Mutating a minibinder against a VOC family protein

A tryptophan on a helix of the target, a VOC family protein from Enterobacteriaceae, marked the site faced by this 66-residue minibinder. Nothing was measured at the bench: every structure and outcome here was computed.

Target sequence: MSLSLTGVDHIHVYVPDMALALGWYQNALGFTPVEKLRHWYDEGGPMTISNGGVALALFERPDKGQGHTVAFQVTGAGFIQAMAHLQQQKVPFTETDHRLTWSLYLSDPWGNPWEITTWDYREVAAALAAQPVYD

Starting binder sequence: MEFFAYLSPKRGIAFGQTEDGKYFAVKASKDDKVETEADLEKLKKGKSYKEFDVFNDAFEYLEKLK

Backbone model:
């Protein structure tokens, strides 16, 4: 008999200030508070934020170090939209061709690393090949 | 755009996005209210108030307010 997992329920993230973190994660990565779980934060626990089916549990811990890189999965269209958004908002990132997938690598302002990954390789490759040349 | 704002009493700041899509940052106290665009009108009178078109520019300014 084996353990049957159905997904990642949430990821713990340490941040130094909850208001700054809520603002950054909302505007950079589209996460919003799960209001029905706010009482956990009111009781000294985490603030839960979500984007789609992905949930982060933010803990206000000013002296904790960065987490490990976690990759969010997106569609090929979502990857292109994410890249355009990060560029427009001047959020630093690195784009990487992994030959079967494409990834964006970034960090929050406090060093927590994130990856945005798509398996829609050919769709992204085609879209990037069609982009205008920029200096 | 929908207005939103976050107030950090610990950092003495407020920031968010106005209905016209600008990002704002300003010094604020724990007693300030910033739940609506109308609330923001009082904070706009502060010398530290700035608006930006680009999110990360606003966030970098916010980090300098101490």
């Amino acid at each position: 008999m084996s353990l049957s997992l159905t997904g990642v329920d949430h990821i713990h993230v340490y941040v130094p200030d909850m208001a700054l973190a809520l603002g950054w994660y909302q505007n950079a990565l589209g996460f919003t508070p799960v209001e029905k779980l706010r009482h956990w934060y009111d009781e000294g626990g985490p603030m839960t934020i979500s984007n789609g089916g992905v949930a982060l549990a933010l803990f206000e811990r000013p002296d904790k170090g960065q987490g490990h890189t976690v990759a969010f999965q997106v569609t090929g269209a979502g990857f292109i939209q994410a890249m355009a958004h990060l560029q427009q908002q001047k959020v630093p990132f690195t784009e990487t061709d992994h030959r079967l997938t494409w990834s964006l690598y970034l960090s929050d302002p406090w060093g927590n690393p994130w990856e945005i990954t798509t398996w829609d390789y050919r769709e992204v490759a085609a879209a990037l090949a069609a982009q205008p040349v920029y200096d | 755009m929908e207005f939103f704002a976050y107030l950090s009493p610990k950092r003495g700041i407020a920031f968010g996005q106005t209905e016209d899509g600008k990002y704002f940052a300003v010094k604020a106290s724990k007693d300030d209210k910033v739940e609506t665009e109308a609330d923001l009108e009082k904070l706009k009178k502060g010398k530290s108030y700035k608006e930006f078109d680009v999110f990360n520019d606003a966030f970098e300014y916010l980090e300098k307010l101490k």

Design 1. Asp57→Glu lengthened a residue in the binder's second helix that grazed target Lys90. Predicted binding stayed about level, and the starting sequence remained the best design so far. Glu57 formed a salt bridge with Lys90, but such pairs often gain little when exposed to water.

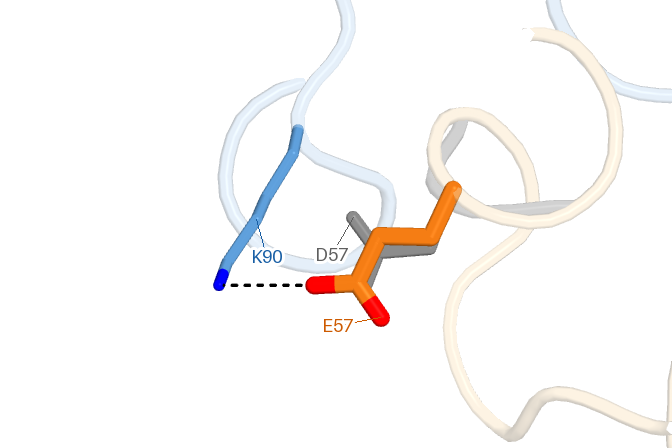
Asp57→Glu beside target Lys90, with the old side chain gray, the new one orange and target residues blue. Only one of the repeated predictions is pictured each time, with dashes for its possible hydrogen bonds; the text follows the consensus of the predictions, so the two can differ.

Design 2. Glu63→Leu replaced a second-helix acid that brushed target Leu20. Predicted engagement was greatly enhanced, and this became the best design so far. Leu63 only skimmed target Leu20 and Pro109, while binder Phe55 gained target Ala28 and Val91 and other contacts were lost. Removing a charge beside a nonpolar patch may have helped more than the leucine's own packing.

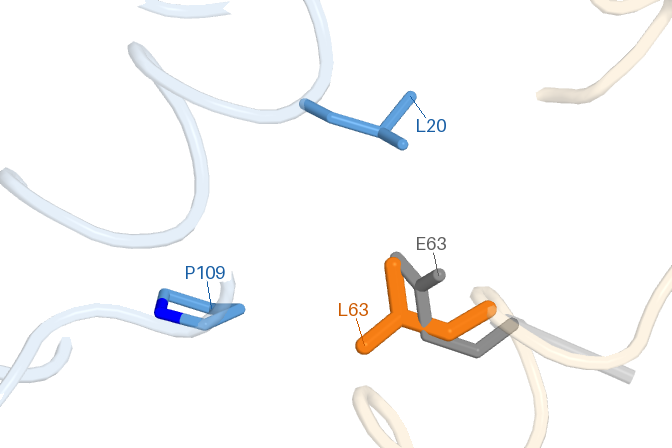
Glu63→Leu with target Leu20 and Pro109.

Design 3. Tyr6→Leu and Phe59→Ile replaced two aromatics. First-strand Tyr6 had lain along target Ala19, Leu22 and Gly23 and hydrogen-bonded to Gln26; second-helix Phe59 had covered target Leu20, Trp24 and Pro109. The pair was predicted to lower affinity sharply and was dropped. No reliable placement emerged, so the cost of losing each ring could not be separated.

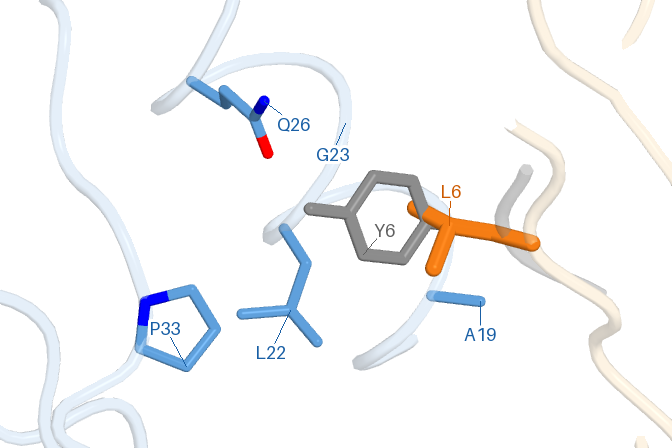
Tyr6→Leu with target Ala19, Leu22, Gly23, Gln26 and Pro33.

Design 4. Ser8→Glu changed a first-strand residue that hydrogen-bonded to target Asp17. The modelled result was a large loss of binding, and serine stayed. Glu8 lay near target Asp17 and Glu60, so repulsion between acids had probably replaced a favorable bond.

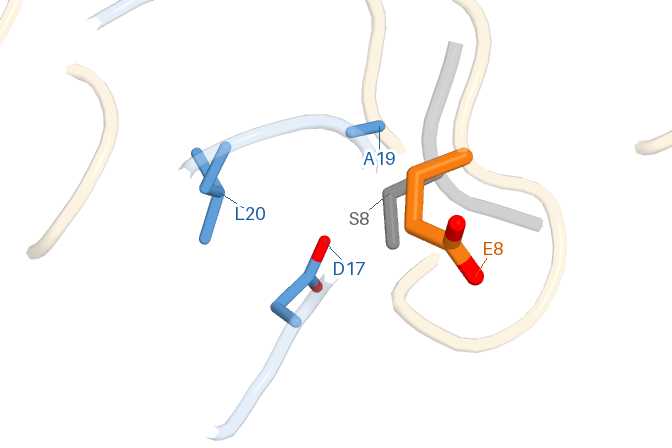
Ser8→Glu with target Asp17, Ala19 and Leu20.

Design 5. Val54→Asn altered a loop residue resting on target Gln89 and Lys90, while Phe59→Leu shrank the side chain over target Trp24. The variant was predicted to bind far worse than the best design so far and was set aside. Asn54 kept its neighbors, but Leu59 reached only target Pro109. Uncovering Leu20 and Trp24 was a plausible cause, though neither mutation was isolated.

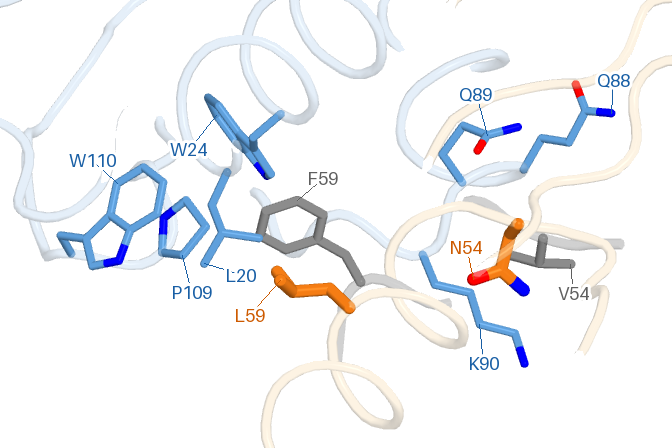
Phe59→Leu and Val54→Asn with target Leu20, Trp24, Gln89, Lys90 and Pro109.

Design 6. Leu7→Ala trimmed a first-strand residue that grazed target Ala19, and Leu63→Phe enlarged one at the edge of target Leu20 and Pro109. The modelled interface bound much worse, and both leucines stayed. Phe63 settled against target Pro109 and Trp110, while binder Phe55 lost target Ala28 and Val91. The ring may have nudged the helix, or Ala7 may have weakened the fold.

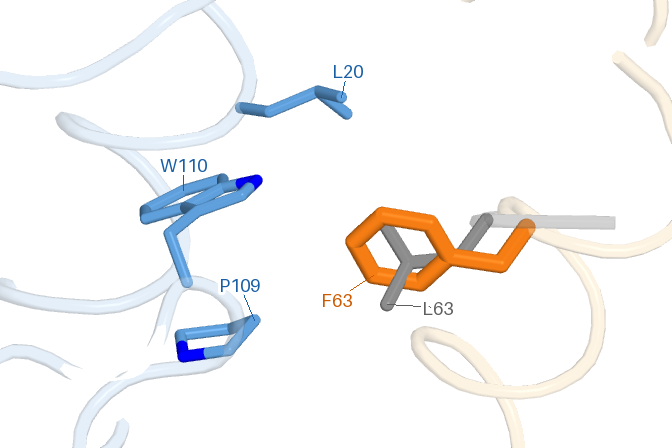
Leu63→Phe with target Leu20, Pro109 and Trp110.

Design 7. Ile13→Ser, in the second strand, and Leu62→His, in the second helix, changed residues that both leaned on target Leu20. Predicted binding fell steeply, and neither was kept. Ser13 lost contact, while His62 still met Leu20. Polar side chains probably made a poorer cover for that leucine.

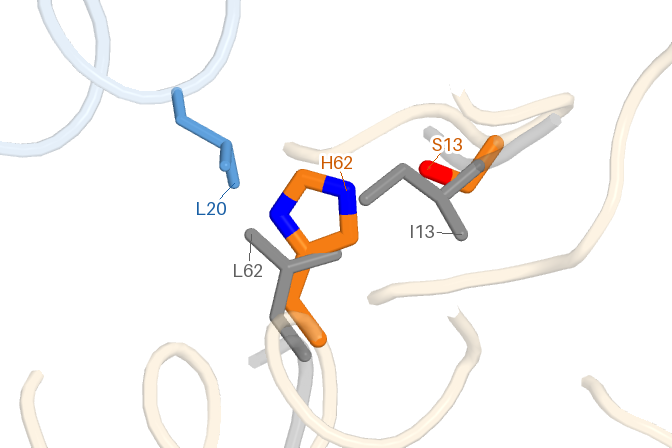
Leu62→His and Ile13→Ser around target Leu20.

Design 8. Ser8→Asp, Tyr23→Phe, Glu35→Lys and Val54→Asn came together. Ser8 had bonded to target Asp17, third-strand Tyr23 had brushed target Asn27 and Gln89, loop Glu35 had no lasting contact, and Val54 had rested on target Gln89 and Lys90. Engagement was predicted to be impaired, and all were discarded. Phe23 lay against Gln89, but Asp8 brought an acid near Asp17, and binder Tyr6 lost its bond to target Gln26. Repulsion was again a suspect.

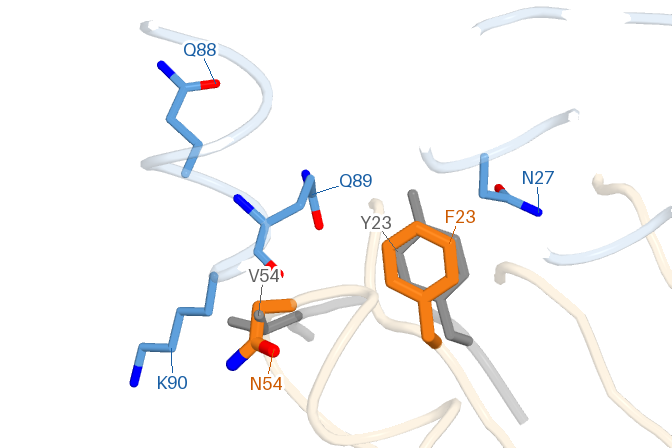
Val54→Asn and Tyr23→Phe with target Asn27, Gln88, Gln89 and Lys90.

Design 9. Val54→Tyr and Phe55→Tyr modified the entry to the second helix. Val54 had flanked target Gln89 and Lys90; Phe55 had nestled among target Trp24, Asn27, Ala28, Gln89 and Val91. The variant was classed as strongly affinity-lowering in prediction and was dropped. Its position on the target was uncertain. A hydroxyl in that snug pocket, or bulk beside it, might have been responsible.

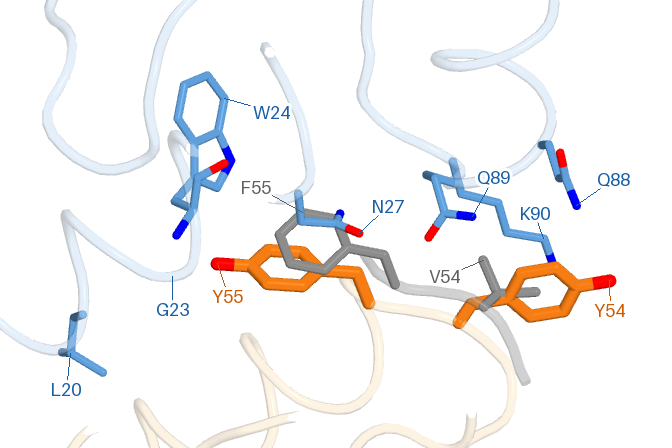
Phe55→Tyr and Val54→Tyr with target Trp24, Asn27, Gln89 and Lys90.

Design 10. Arg11→Asn, Asp53→Asn and Val54→Asn changed loop residues, and Asn56→His changed the second helix. Arg11 had grazed target Asp17 and Leu20, Asp53 had brushed target Gln89, Val54 had adjoined it, and Asn56 had hydrogen-bonded to the backbone of target Gln89 and Lys90. A large loss of binding was computed, and none was kept. Asn11 bonded to Asp17, but His56 lost the bond to Lys90, which may have mattered. Asn54 had also appeared in earlier losses, though never alone.

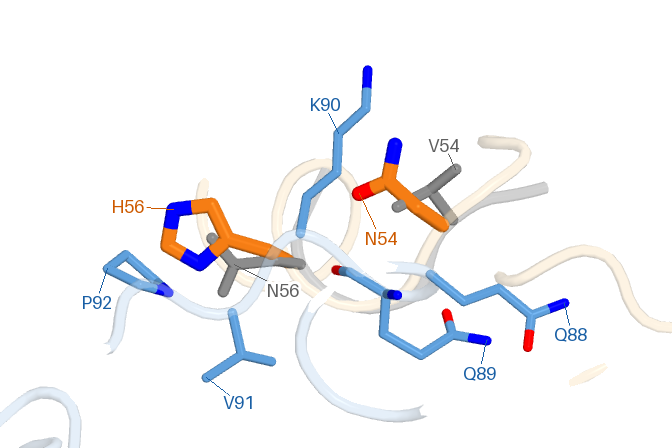
Asn56→His and Val54→Asn with target Gln89, Lys90, Val91 and Pro92.

Design 11. Phe59→Tyr added a hydroxyl to the ring over target Leu20, Trp24 and Pro109. This was a worse predicted binder than the best design so far, so phenylalanine stayed. Tyr59 kept Trp24 and Pro109 but traded packing against Leu20 for a hydrogen bond to its backbone. That bond probably failed to repay the burial of a polar group.

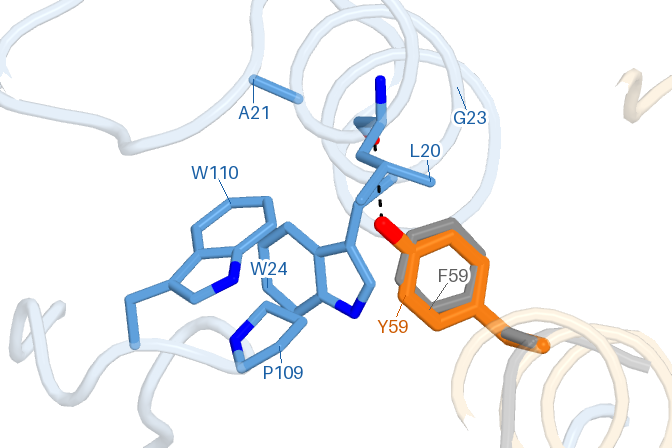
Phe59→Tyr with target Leu20, Trp24, Pro109 and Trp110.

Design 12. Phe4→Asn replaced a first-strand ring lying on target Asn27, and Val54→Thr altered the residue beside target Gln89 and Lys90. The modelled interface bound better, making this the best design so far. Asn4 hydrogen-bonded to Asn27, Thr54 kept valine's contacts, and binder Asp57 formed a salt bridge with Lys90. An amide may have suited the polar rim, while threonine preserved valine's branched shape; the credit could not be divided.

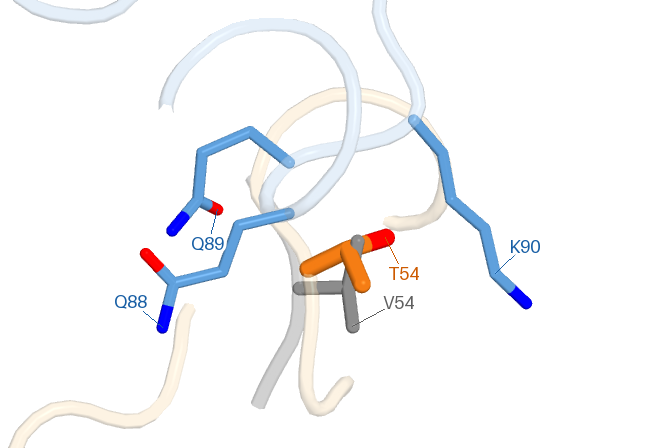
Val54→Thr with target Gln88, Gln89 and Lys90.

Design 13. Asn4→Gln, Arg11→Ser, Thr36→Asn and Glu60→Gln were combined. Asn4 had bonded to target Asn27 and Arg11 had skimmed target Asp17 and Leu20; loop Thr36 and helical Glu60 had no lasting contacts. Predicted binding went up, and all were carried into the new best design so far. Gln4 bonded to target Gln26 instead, Ser11 bonded to Asp17, and the other two stayed clear of the target. A short donor may have held Asp17 more steadily than flexible arginine, though this was not isolated.

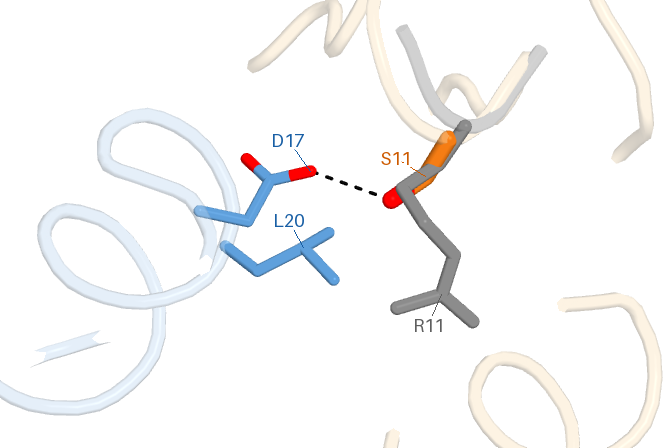
Arg11→Ser with target Asp17 and Leu20.

Design 14. Thr54→Lys, Phe55→Trp, Phe59→His and Leu63→Trp changed the stretch running from target Gln89 and Lys90 across Trp24 to Pro109. Predicted engagement was severely impaired, and the set was discarded. No dependable binding arrangement was found. Larger rings, a polar histidine and a lysine beside Lys90 were all possible causes.

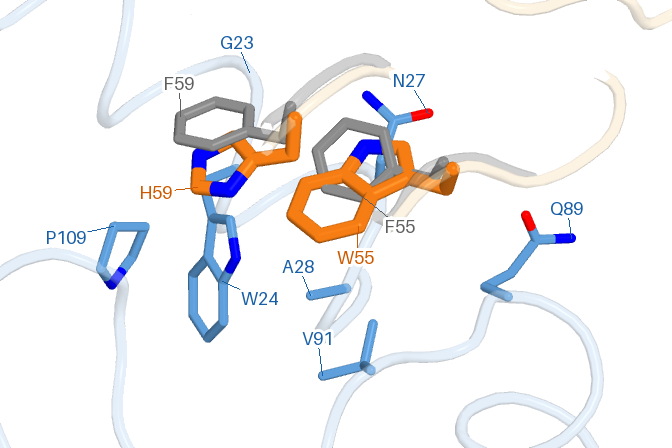
Phe55→Trp and Phe59→His, laid onto the earlier design's pose, with target Trp24, Asn27, Gln89 and Pro109.

Design 15. Thr54→Ala and Asn56→Lys changed residues against target Gln89 and Lys90, where Asn56 supplied hydrogen bonds and also met Val91. The pair was predicted to be strongly affinity-lowering and was dropped. The binder could not be placed reliably. Lysine may have forfeited a backbone bond while repelling Lys90, and alanine offered less surface.

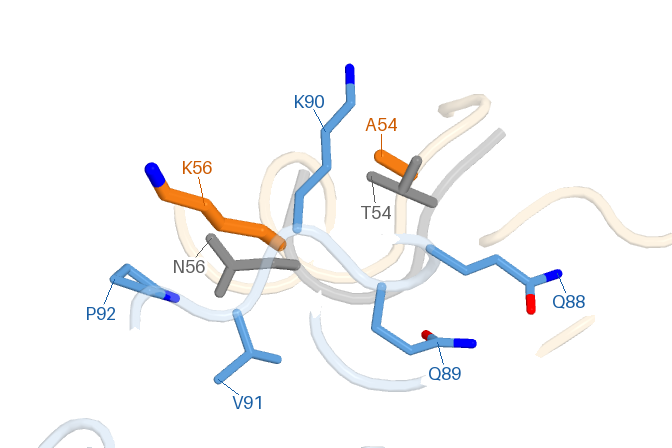
Asn56→Lys and Thr54→Ala with target Gln89, Lys90, Val91 and Pro92.

Design 16. Leu7→Ile altered a residue grazing target Ala19, and Phe15→Met replaced a second-strand ring spanning target Ala19, Leu20 and Gly23. The computed result was a loss of binding, and neither was kept. Ile7 touched as lightly as leucine had, while Met15 lost Ala19. A flat ring may have better covered the shallow surface left by alanine and glycine.

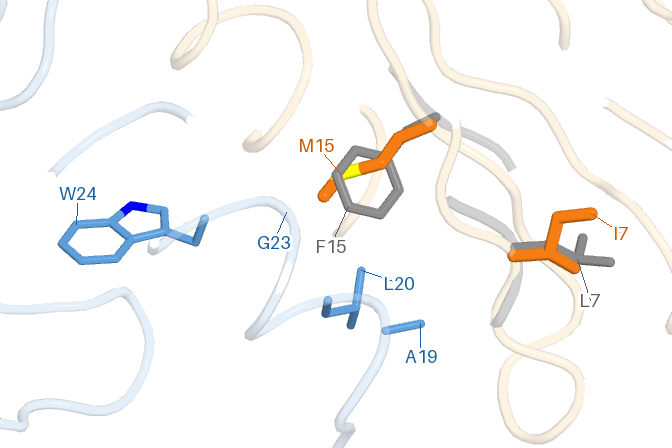
Phe15→Met and Leu7→Ile with target Ala19, Leu20, Gly23 and Trp24.

Design 17. Ser8→Lys, Tyr23→Thr, Asn56→Gln and Phe59→Ile replaced partners of target Asp17, Gln89, Lys90 and Trp24, respectively. The variant was predicted to bind far worse than the best design so far and was set aside. The binder shifted: Lys8 formed a salt bridge with Asp17 and Gln56 bonded to Trp24, but the backbone bonds to Gln89 and Lys90 made by Asn56 vanished. Thr23 lost contact, and Ile59 lost target Trp110. The new polar pairs apparently could not compensate.

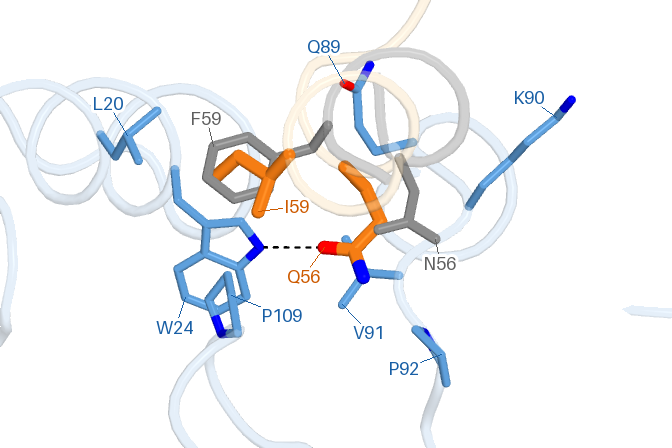
Asn56→Gln and Phe59→Ile with target Leu20, Trp24, Gln89, Lys90 and Pro109.

Design 18. Tyr23→Trp, Thr54→Val and Asn56→Asp changed residues around target Gln89, while Phe59→Lys replaced the ring over target Trp24. Predicted binding was much worse, and none was kept. No trustworthy complex emerged. Lysine would have put charge on a nonpolar patch, and aspartate lacks asparagine's side-chain donor, but neither was tested alone.

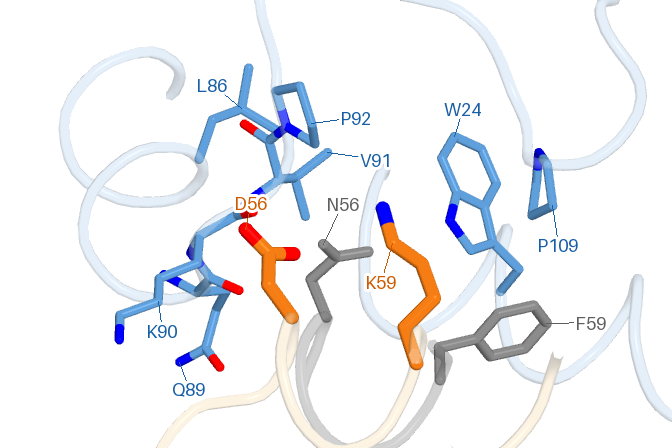
Phe59→Lys and Asn56→Asp, laid onto the earlier design's pose, with target Trp24, Gln89, Lys90 and Pro109.

Design 13 was the best overall, with a confidently modelled interface and far better predicted binding than the start. It carried Phe4→Gln, Arg11→Ser, Thr36→Asn, Val54→Thr, Glu60→Gln and Glu63→Leu.

Final binder sequence: MEFQAYLSPKSGIAFGQTEDGKYFAVKASKDDKVENEADLEKLKKGKSYKEFDTFNDAFQYLLKLK

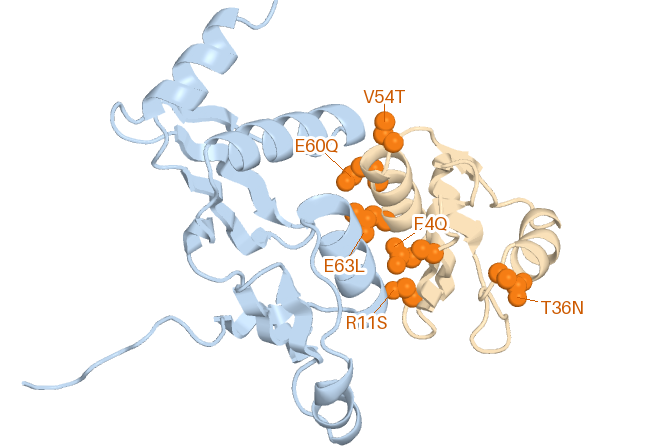
The final complex, target pale blue and binder pale orange, with side chains differing from the start as orange spheres.

The predictions favored a nonpolar center: binder Phe55 and Phe59 against target Trp24, Phe15 and Leu62 against target Leu20, and leucine in place of glutamate at binder position 63. Binder Tyr6 covered target Leu22 and Gly23 while bonding to Gln26. At the rim, they favored neutral hydrogen-bonding side chains: binder Gln4 for target Gln26, Ser8 and Ser11 for target Asp17, and Asn56 for the backbone of target Gln89 and Lys90, with compact Thr54 alongside. Many of these preferences rested on combined mutations. The clearest things to avoid were an acid at binder position 8 and a hydroxyl on Phe59; every design that replaced binder Phe55, Asn56 or Phe59 was predicted to bind worse.